# Design review: a nanobody against a Vibrionales HTH cro/C1-type domain-containing protein

Target sequence: MLMSQEPIVIALIERRKLGNWSQEKLAASAGMSLKTYQRIERGEADIKMSQYRSITRTLKVTDLDVVLDVVGASEAAAEDVAAASRLLTSEERMLLIKLILSVKKQK

Starting nanobody (VHH): EVQLLESGGGEVQPGGSLRLSCAASGSLFIFAILSWYRQAPGKQREWVSTIYAHGYTYYAESVKGRFTISRDNAKNTLYLQMSSLRAEDTAVYYCARLGYDDASDDGISHYWGQGTLVTVKP

Backbone model:
């Protein structure tokens, strides 16, 4: 049984698919081998910060985009959201918190 | 609990327009990743369009320039504006919300609505 990939990686996979990127093209543009990239997507290798940055730069997504993707997935665990939020500056985290609180006050 | 209900389907002439709506329940709609899919008779369900929380939109090549996905967070509603409709757009259209699922190959699953039928006359 495969363990789930990190939620950050799942977000990148979806963005790659929706942007019509093959694994081969994305790996090449991000400066890594296809094999290395595939191992990251399959959860067989941990993603390094340098790899994450290359992928997000290639996909043209921000850290905030990735964190919001994790928050927006139904049934996202609190610990996964907390882990993803570490990508953000303190200012960005505070803005995210304020947004979440404003949504809760609507009900 | 996520519940999705599509409406706005019907019959239309080629070249015509329709707007589909999807009423959503469940908390945190403002963050939801929402999609439209469609299924023509005898075919597999196919992706049409996706909208992310901060407004990024993606479209299948077959509908680019003709369909527009949008959301109204105040009303918890997802829309699909369809124009320049063709016979091959005839299908049941489904609203979907993305979820994560450890059992799937890529960790992704969806919550689905019941669908609304769009028929484009030949």
């Amino acid at each position: 049984m495969l363990m789930s990939q990190e939620p950050i990686v799942i977000a990148l996979i979806e963005r790659r698919k929706l942007g019509n990127w093959s694994q081969e093209k994305l790996a090449a543009s991000a400066g890594m081998s296809l094999k290395t990239y595939q191992r990251i997507e399959r959860g067989e290798a941990d993603i390094k910060m340098s790899q994450y940055r290359s992928i997000t730069r290639t996909l043209k997504v921000t850290d905030l985009d990735v964190v919001l993707d994790v928050v927006g997935a139904s049934e996202a665990a609190a610990e996964d959201v907390a882990a993803a939020s570490r990508l953000l500056t303190s200012e960005e985290r505070m803005l995210l918190i304020k947004l979440i609180l404003s949504v809760k006050k609507q009900k | 609990e996520v519940q999705l209900l599509e409406s706005g389907g019907g019959e239309v002439q080629p070249g015509g327009s329709l707007r589909l709506s999807c009423a959503a329940s469940g908390s945190l709609f403002i963050f939801a990743i929402l999609s439209w899919y469609r299924q023509a008779p005898g075919k597999q369900r196919e992706w049409v369009s996706t909208i992310y929380a901060h407004g990024y939109t993606y479209y299948a090549e077959s509908v680019k320039g003709r369909f527009t996905i949008s959301r109204d967070n105040a009303k918890n509603t997802l829309y699909l504006q369809m124009s320049s409709l063709r016979a091959e757009d005839t299908a049941v259209y489904y609203c979907a919300r993305l979820g994560y699922d450890d059992a799937s190959d890529d960790g992704i699953s969806h919550y689905w609505g019941q669908g609304t039928l769009v028929t484009v006359k030949p």

The site on the target was largely helical. It comprised an N-terminal stretch from Gln5 to Gly19, a central stretch from Val61 to Asp80 that mixed nonpolar and acidic side chains, and a C-terminal patch from Leu99 to Lys107. Numbering runs sequentially along each chain, without an antibody scheme.

All structures and outcomes here come from computed predictions of the interface, and none from measured affinities. Each step was made on the running best and compared with it.

## CDR3 and the end of CDR1

The first step, R97G, was predicted to be harmful. It removed a long, positive side chain from the base of CDR3. Neither this variant nor the start could be placed reliably on the target, so contacts offered no explanation.

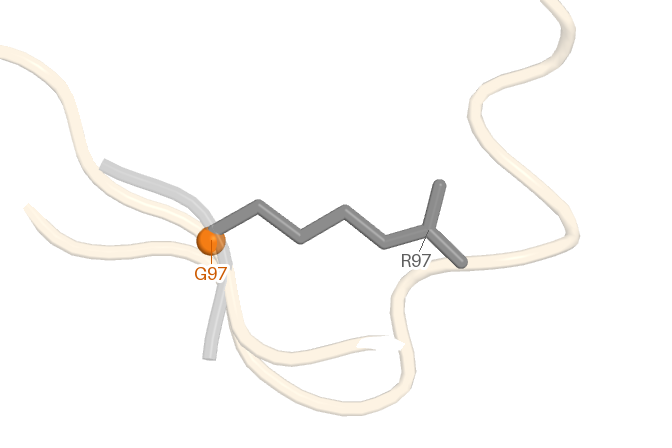
R97G, with the old binder laid onto the new pose, the old side chain gray and the new orange; target residues, blue in close-ups, are too distant to be drawn. Only one of the repeated predictions is pictured each time, with dashes for its possible hydrogen bonds; the text follows the consensus of the predictions, so the two can differ.

I33Y, in CDR1, was computed to be unfavorable. A branched aliphatic side chain became a larger aromatic one, but the pose remained uncertain, as did the cause.

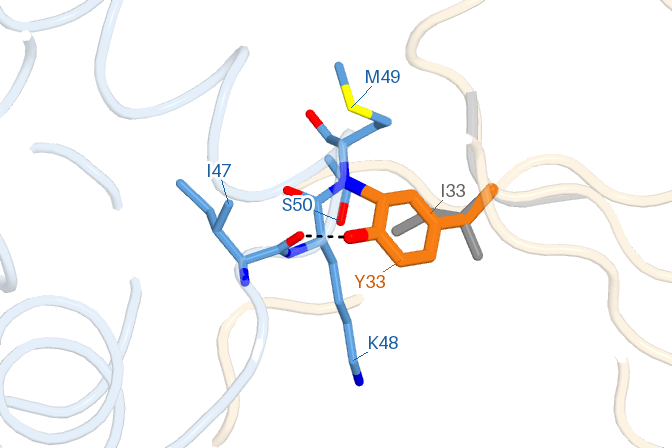
I33Y, with the old binder laid onto the new pose, beside target Ile47, Lys48, Met49 and Ser50.

The CDR3 pair D106W/G107D was predicted to be harmful. It added a bulky ring, moved a negative charge along the loop and removed a flexible glycine. With no dependable pose, the result could not be traced to contacts. The start remained the running best.

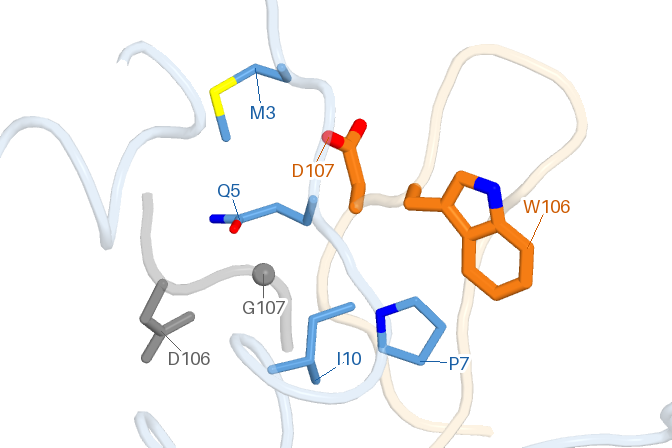
D106W/G107D, with the old binder laid onto the new pose, beside target Met3, Gln5, Pro7 and Ile10.

D105P, also in CDR3, was computed to be strongly favorable and was carried forward. The nanobody now took a well-defined position, with a backbone hydrogen bond from its Pro105 to target Gln5. That bond seemed too little to explain so large a gain. Proline restricts the backbone and may have steadied the loop, and losing a negative charge may also have suited a partly acidic site.

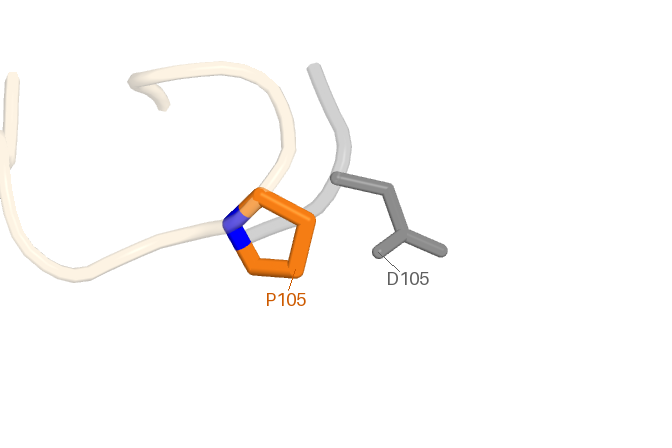
D105P, with no target residue close enough to be drawn.

G99K/Y100F was predicted to be helpful and joined the running best. Binder Gly99 had only grazed target Ser74, and Lys99 only grazed Ala73. Binder Phe100 kept the tyrosine's packing against target Pro7, Ile10, Val70 and Ala73 and added Ser74, while its backbone hydrogen bond moved from Ser74 to Ala73. Binder Leu28 gained target Glu75 and Val103, whereas binder Leu98 lost its packing on Glu14 and its bond to Ser74. A ring without a hydroxyl plausibly suited this mostly nonpolar pocket, but neither change was tested alone.

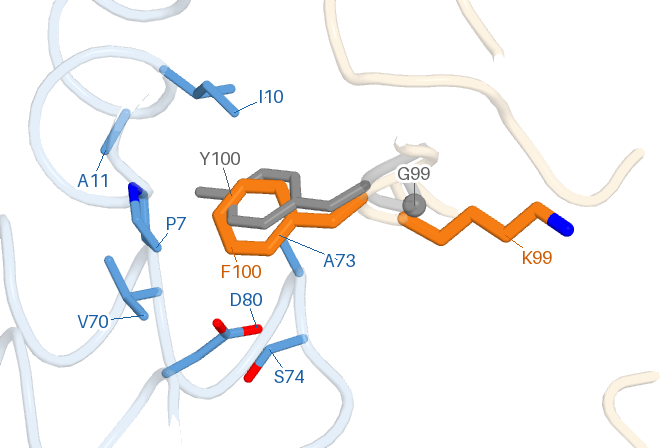
G99K/Y100F among target Pro7, Ile10, Val70, Ala73 and Ser74.

## CDR1 and CDR2 around target Leu68

In CDR1, L28N/F31L was computed to be unfavorable. Binder Leu28 had rested against target Glu75, Val103 and Lys104, of which Asn28 kept only Val103. Binder Phe31 had covered target Leu68, Val71, Leu99 and Ile100, while Leu31 reached only Val71 and Leu99. Thinner nonpolar coverage was the likely cost, though either change could have been responsible.

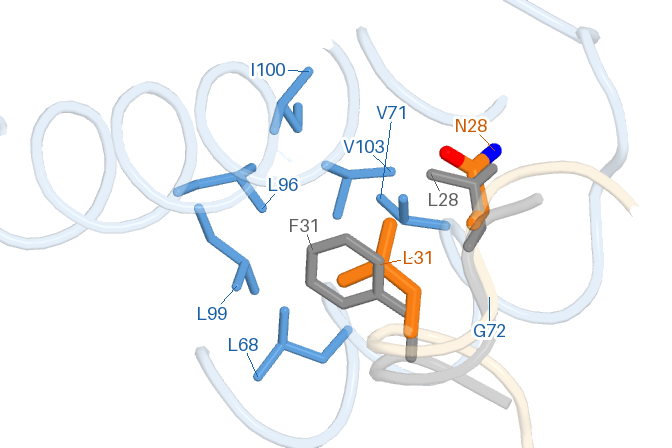
L28N/F31L beside target Leu68, Val71, Leu99, Ile100 and Val103.

H54L, in CDR2, was predicted to be harmless, but brought no clear gain and was not kept. Binder His54 had hydrogen-bonded to target Asp65 and lain against Asp65 and Leu68; Leu54 kept only Leu68. The hydrogen bond therefore appeared dispensable, or was offset by a better nonpolar match.

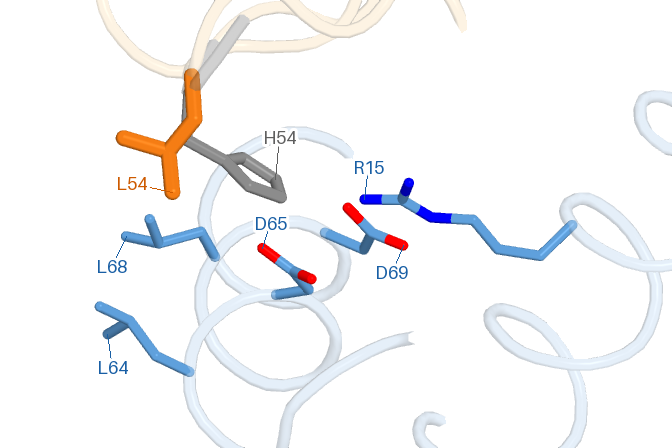
H54L near target Leu64, Asp65 and Leu68.

## CDR3 around target Ile10

F100R was computed to be strongly unfavorable. Binder Arg100 kept target Pro7, Ile10 and the backbone bond to Ala73, and formed a salt bridge with Asp80. However, it lost the ring's packing on target Val70, Ala73 and Ser74. The ion pair apparently could not repay the cost of putting a flexible, charged group in a nonpolar pocket.

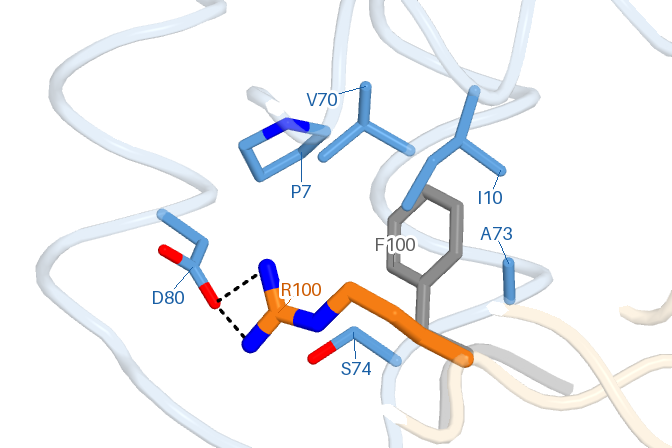
F100R with target Pro7, Ile10, Val70, Ala73 and Asp80.

Further along the loop, D106H/G107Y was predicted to be harmful. Binder position 106 stayed at the fringe of the interface. Binder Tyr107 packed against target Gln5 and Ile10, which the glycine had merely brushed, and hydrogen-bonded to the backbone of Arg42. Meanwhile binder Leu28 lost target Glu75 and Lys104. The loop may have needed glycine's flexibility, although Gly107 was never changed without Asp106.

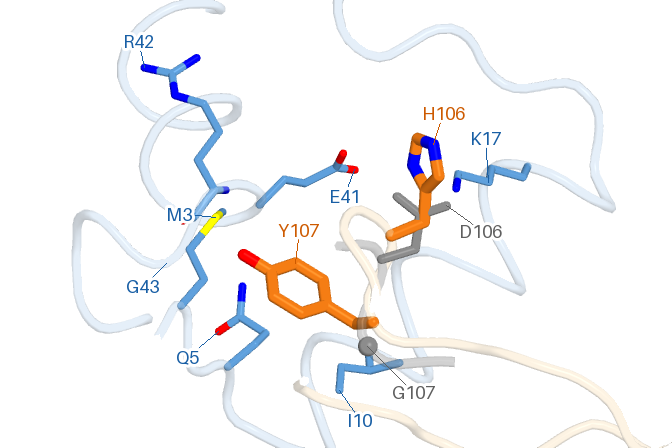
D106H/G107Y near target Gln5, Ile10, Lys17 and Arg42.

## The face around target Arg15 and Leu18

I33R/Y58I was computed to be strongly unfavorable. Binder Ile33 had lain against target Asp69, and binder Tyr58 had hydrogen-bonded to target Arg15 and packed against Leu18. After the changes, no reliable pose remained. Arginine might seem a natural partner for an aspartate, but crowding at position 33, loss of the tyrosine, or both may have outweighed any attraction.

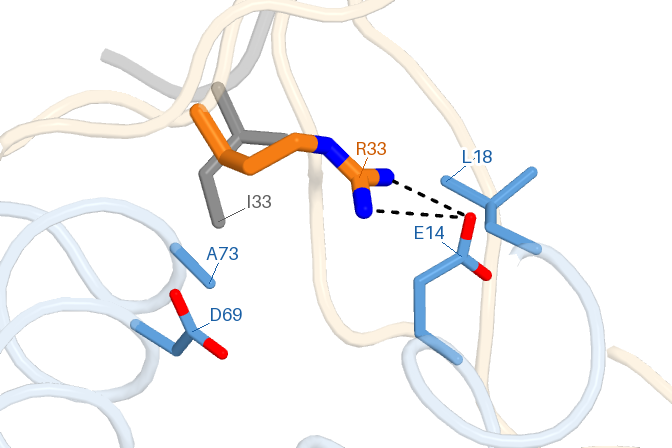
I33R with target Glu14, Leu18, Asp69 and Ala73.

Within CDR2, H54Q/Y58M was predicted to be very harmful. Binder Gln54 preserved the hydrogen bond to target Asp65, and binder Met58 still met Leu18 but made no bond to Arg15. Binder Tyr52 also lost target Leu18, and binder Tyr56 lost its bond to Asp65. Since position 54 had tolerated leucine, suspicion fell on the loss of Tyr58, though no step isolated it.

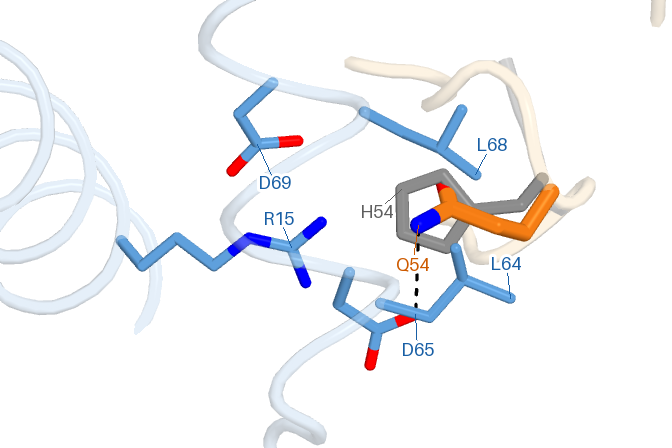
H54Q beside target Arg15, Leu64, Asp65 and Leu68.

Y52D was computed to be unfavorable. Binder Tyr52 had spread across target Arg15, Leu18 and Asp69, and Asp52 exchanged that packing for a salt bridge with Arg15. Binder Tyr56 also came away from target Asp65. A broad ring seemed worth more here than a charge pair, especially with the target's acidic Glu14 and Asp69 nearby.

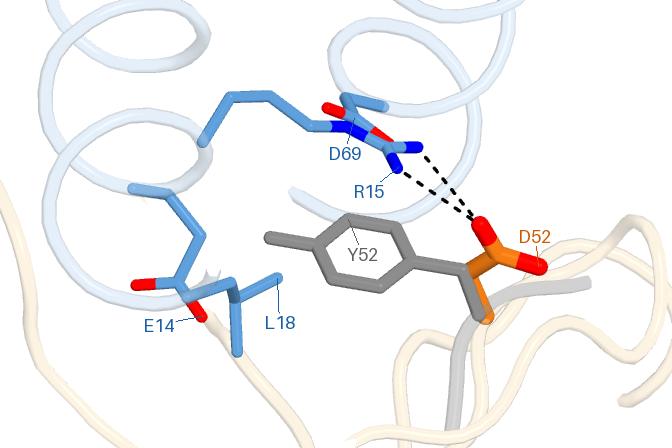
Y52D among target Glu14, Arg15, Leu18 and Asp69.

## CDR1 and CDR3 around target Glu75

In CDR1, L28H was predicted to be harmful. Like the earlier asparagine, binder His28 held on to target Val103 but lost Glu75 and Lys104. This single change suggested that leucine was the better match for the valine and the aliphatic stems of the charged residues around it.

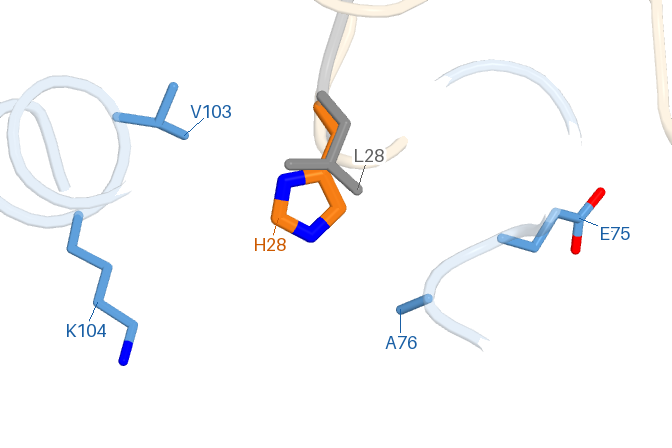
L28H with target Glu75, Ala76, Val103 and Lys104.

The CDR3 pair L98F/F100V was computed to be strongly unfavorable. Where binder Leu98 had made only glancing contact, Phe98 packed against target Ile10, Glu14 and Ala73. Binder Val100 left the pocket that Phe100 had filled and lay against target Glu75, and both new residues made backbone bonds to Ser74. The loop appeared to have shifted, with a ring at 98 failing to substitute for one at 100.

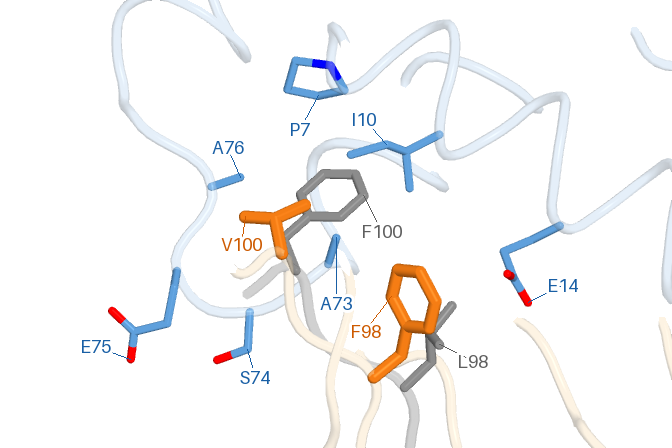
L98F/F100V among target Pro7, Ile10, Glu14, Ala73, Ser74 and Glu75.

## CDR2 and CDR3 along the central stretch

H54L/Y56T was predicted to be helpful and became the running best. Binder His54 and Tyr56 both gave up hydrogen bonds to target Asp65. Binder Leu54 packed against target Leu64 as well as Leu68, while Thr56 only skimmed Arg15, on which the tyrosine had rested. Because H54L alone had been neutral, the gain depended on Y56T, at least in this pairing. The smaller threonine may have let the leucine settle onto the nonpolar patch.

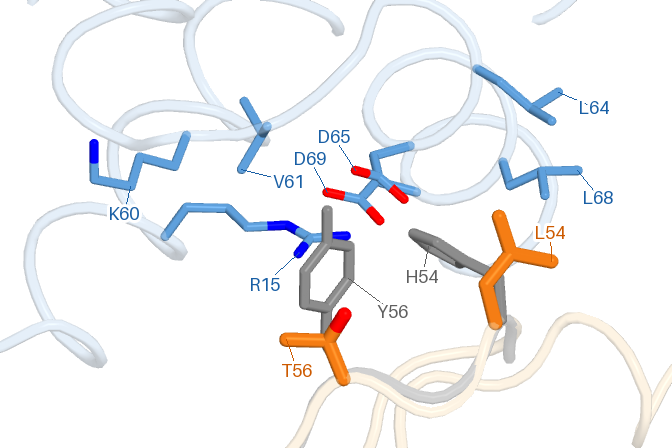
H54L/Y56T beside target Arg15, Leu64, Asp65 and Leu68.

At the base of CDR3, R97K was computed to be about neutral and was not carried forward. Binder Arg97 had hardly reached target Gly72 and Glu75, whereas Lys97 formed a salt bridge with Glu75. Ion pairs often gain little over interacting with water, which may explain the lack of benefit.

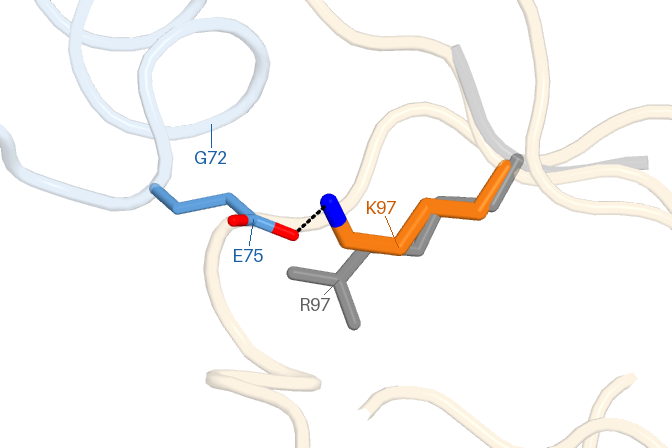
R97K with target Gly72 and Glu75.

K99E was predicted to be harmful. Binder Lys99 had only brushed target Ala73, while Glu99 lay against target Glu75, bringing like charges together. Binder Leu28 lost target Glu75 and Lys104, and binder Phe100 lost Ser74. Repulsion that unsettled neighboring contacts was a plausible cause.

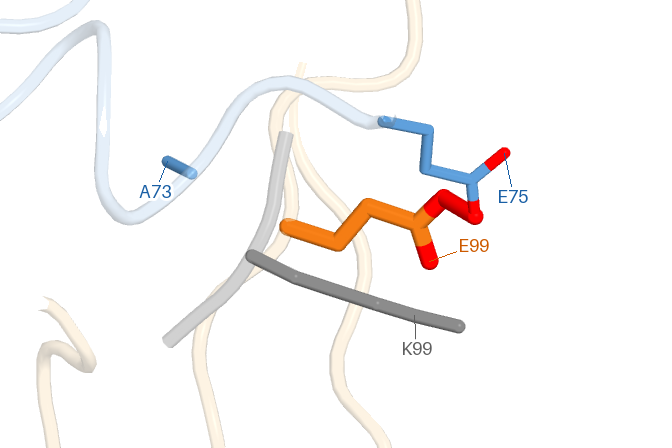
K99E near target Ala73 and Glu75.

In CDR2, Y52F was predicted to be harmless, leaving the running best as it was. Binder Phe52 covered target Arg15, Leu18 and Asp69 just as the tyrosine had. Together with Y52D, this suggested that the ring mattered and its hydroxyl did not.

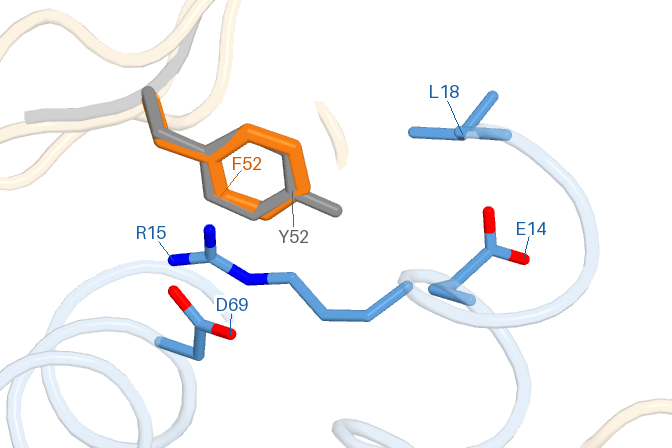
Y52F among target Glu14, Arg15, Leu18 and Asp69.

## The whole interface

The best design overall carried H54L/Y56T/G99K/Y100F/D105P. It was computed to be far more favorable than the start, with a confidently modelled interface.

Final nanobody: EVQLLESGGGEVQPGGSLRLSCAASGSLFIFAILSWYRQAPGKQREWVSTIYALGTTYYAESVKGRFTISRDNAKNTLYLQMSSLRAEDTAVYYCARLKFDDASPDGISHYWGQGTLVTVKP

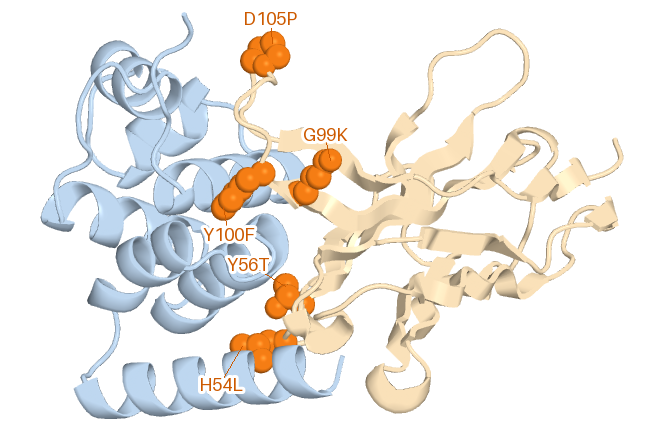
The final complex, with the target pale blue, the binder pale orange and the side chains that differ from the start as orange spheres.

The predictions favored a binder built on nonpolar packing. In CDR3, that meant proline at 105 and Phe100 in the pocket formed by target Pro7, Ile10, Val70 and Ala73. In CDR1, it meant Leu28 against target Val103, probably with Phe31 over target Leu68, Val71, Leu99 and Ile100, and a compact Ile33. In CDR2, they favored an aromatic ring at 52, Leu54 paired with a small Thr56, and probably Tyr58 for its bond to target Arg15. Binder Trp47 and Thr50 on target Leu18, Ile108 on Glu14 and Tyr111 on Glu75 also lined the interface but were never varied.

The predictions disfavored trading the rings at binder positions 52 and 100 for salt bridges, putting a polar residue at 28, placing an acid at 99 beside target Glu75, and replacing binder Asp106 and Gly107 together.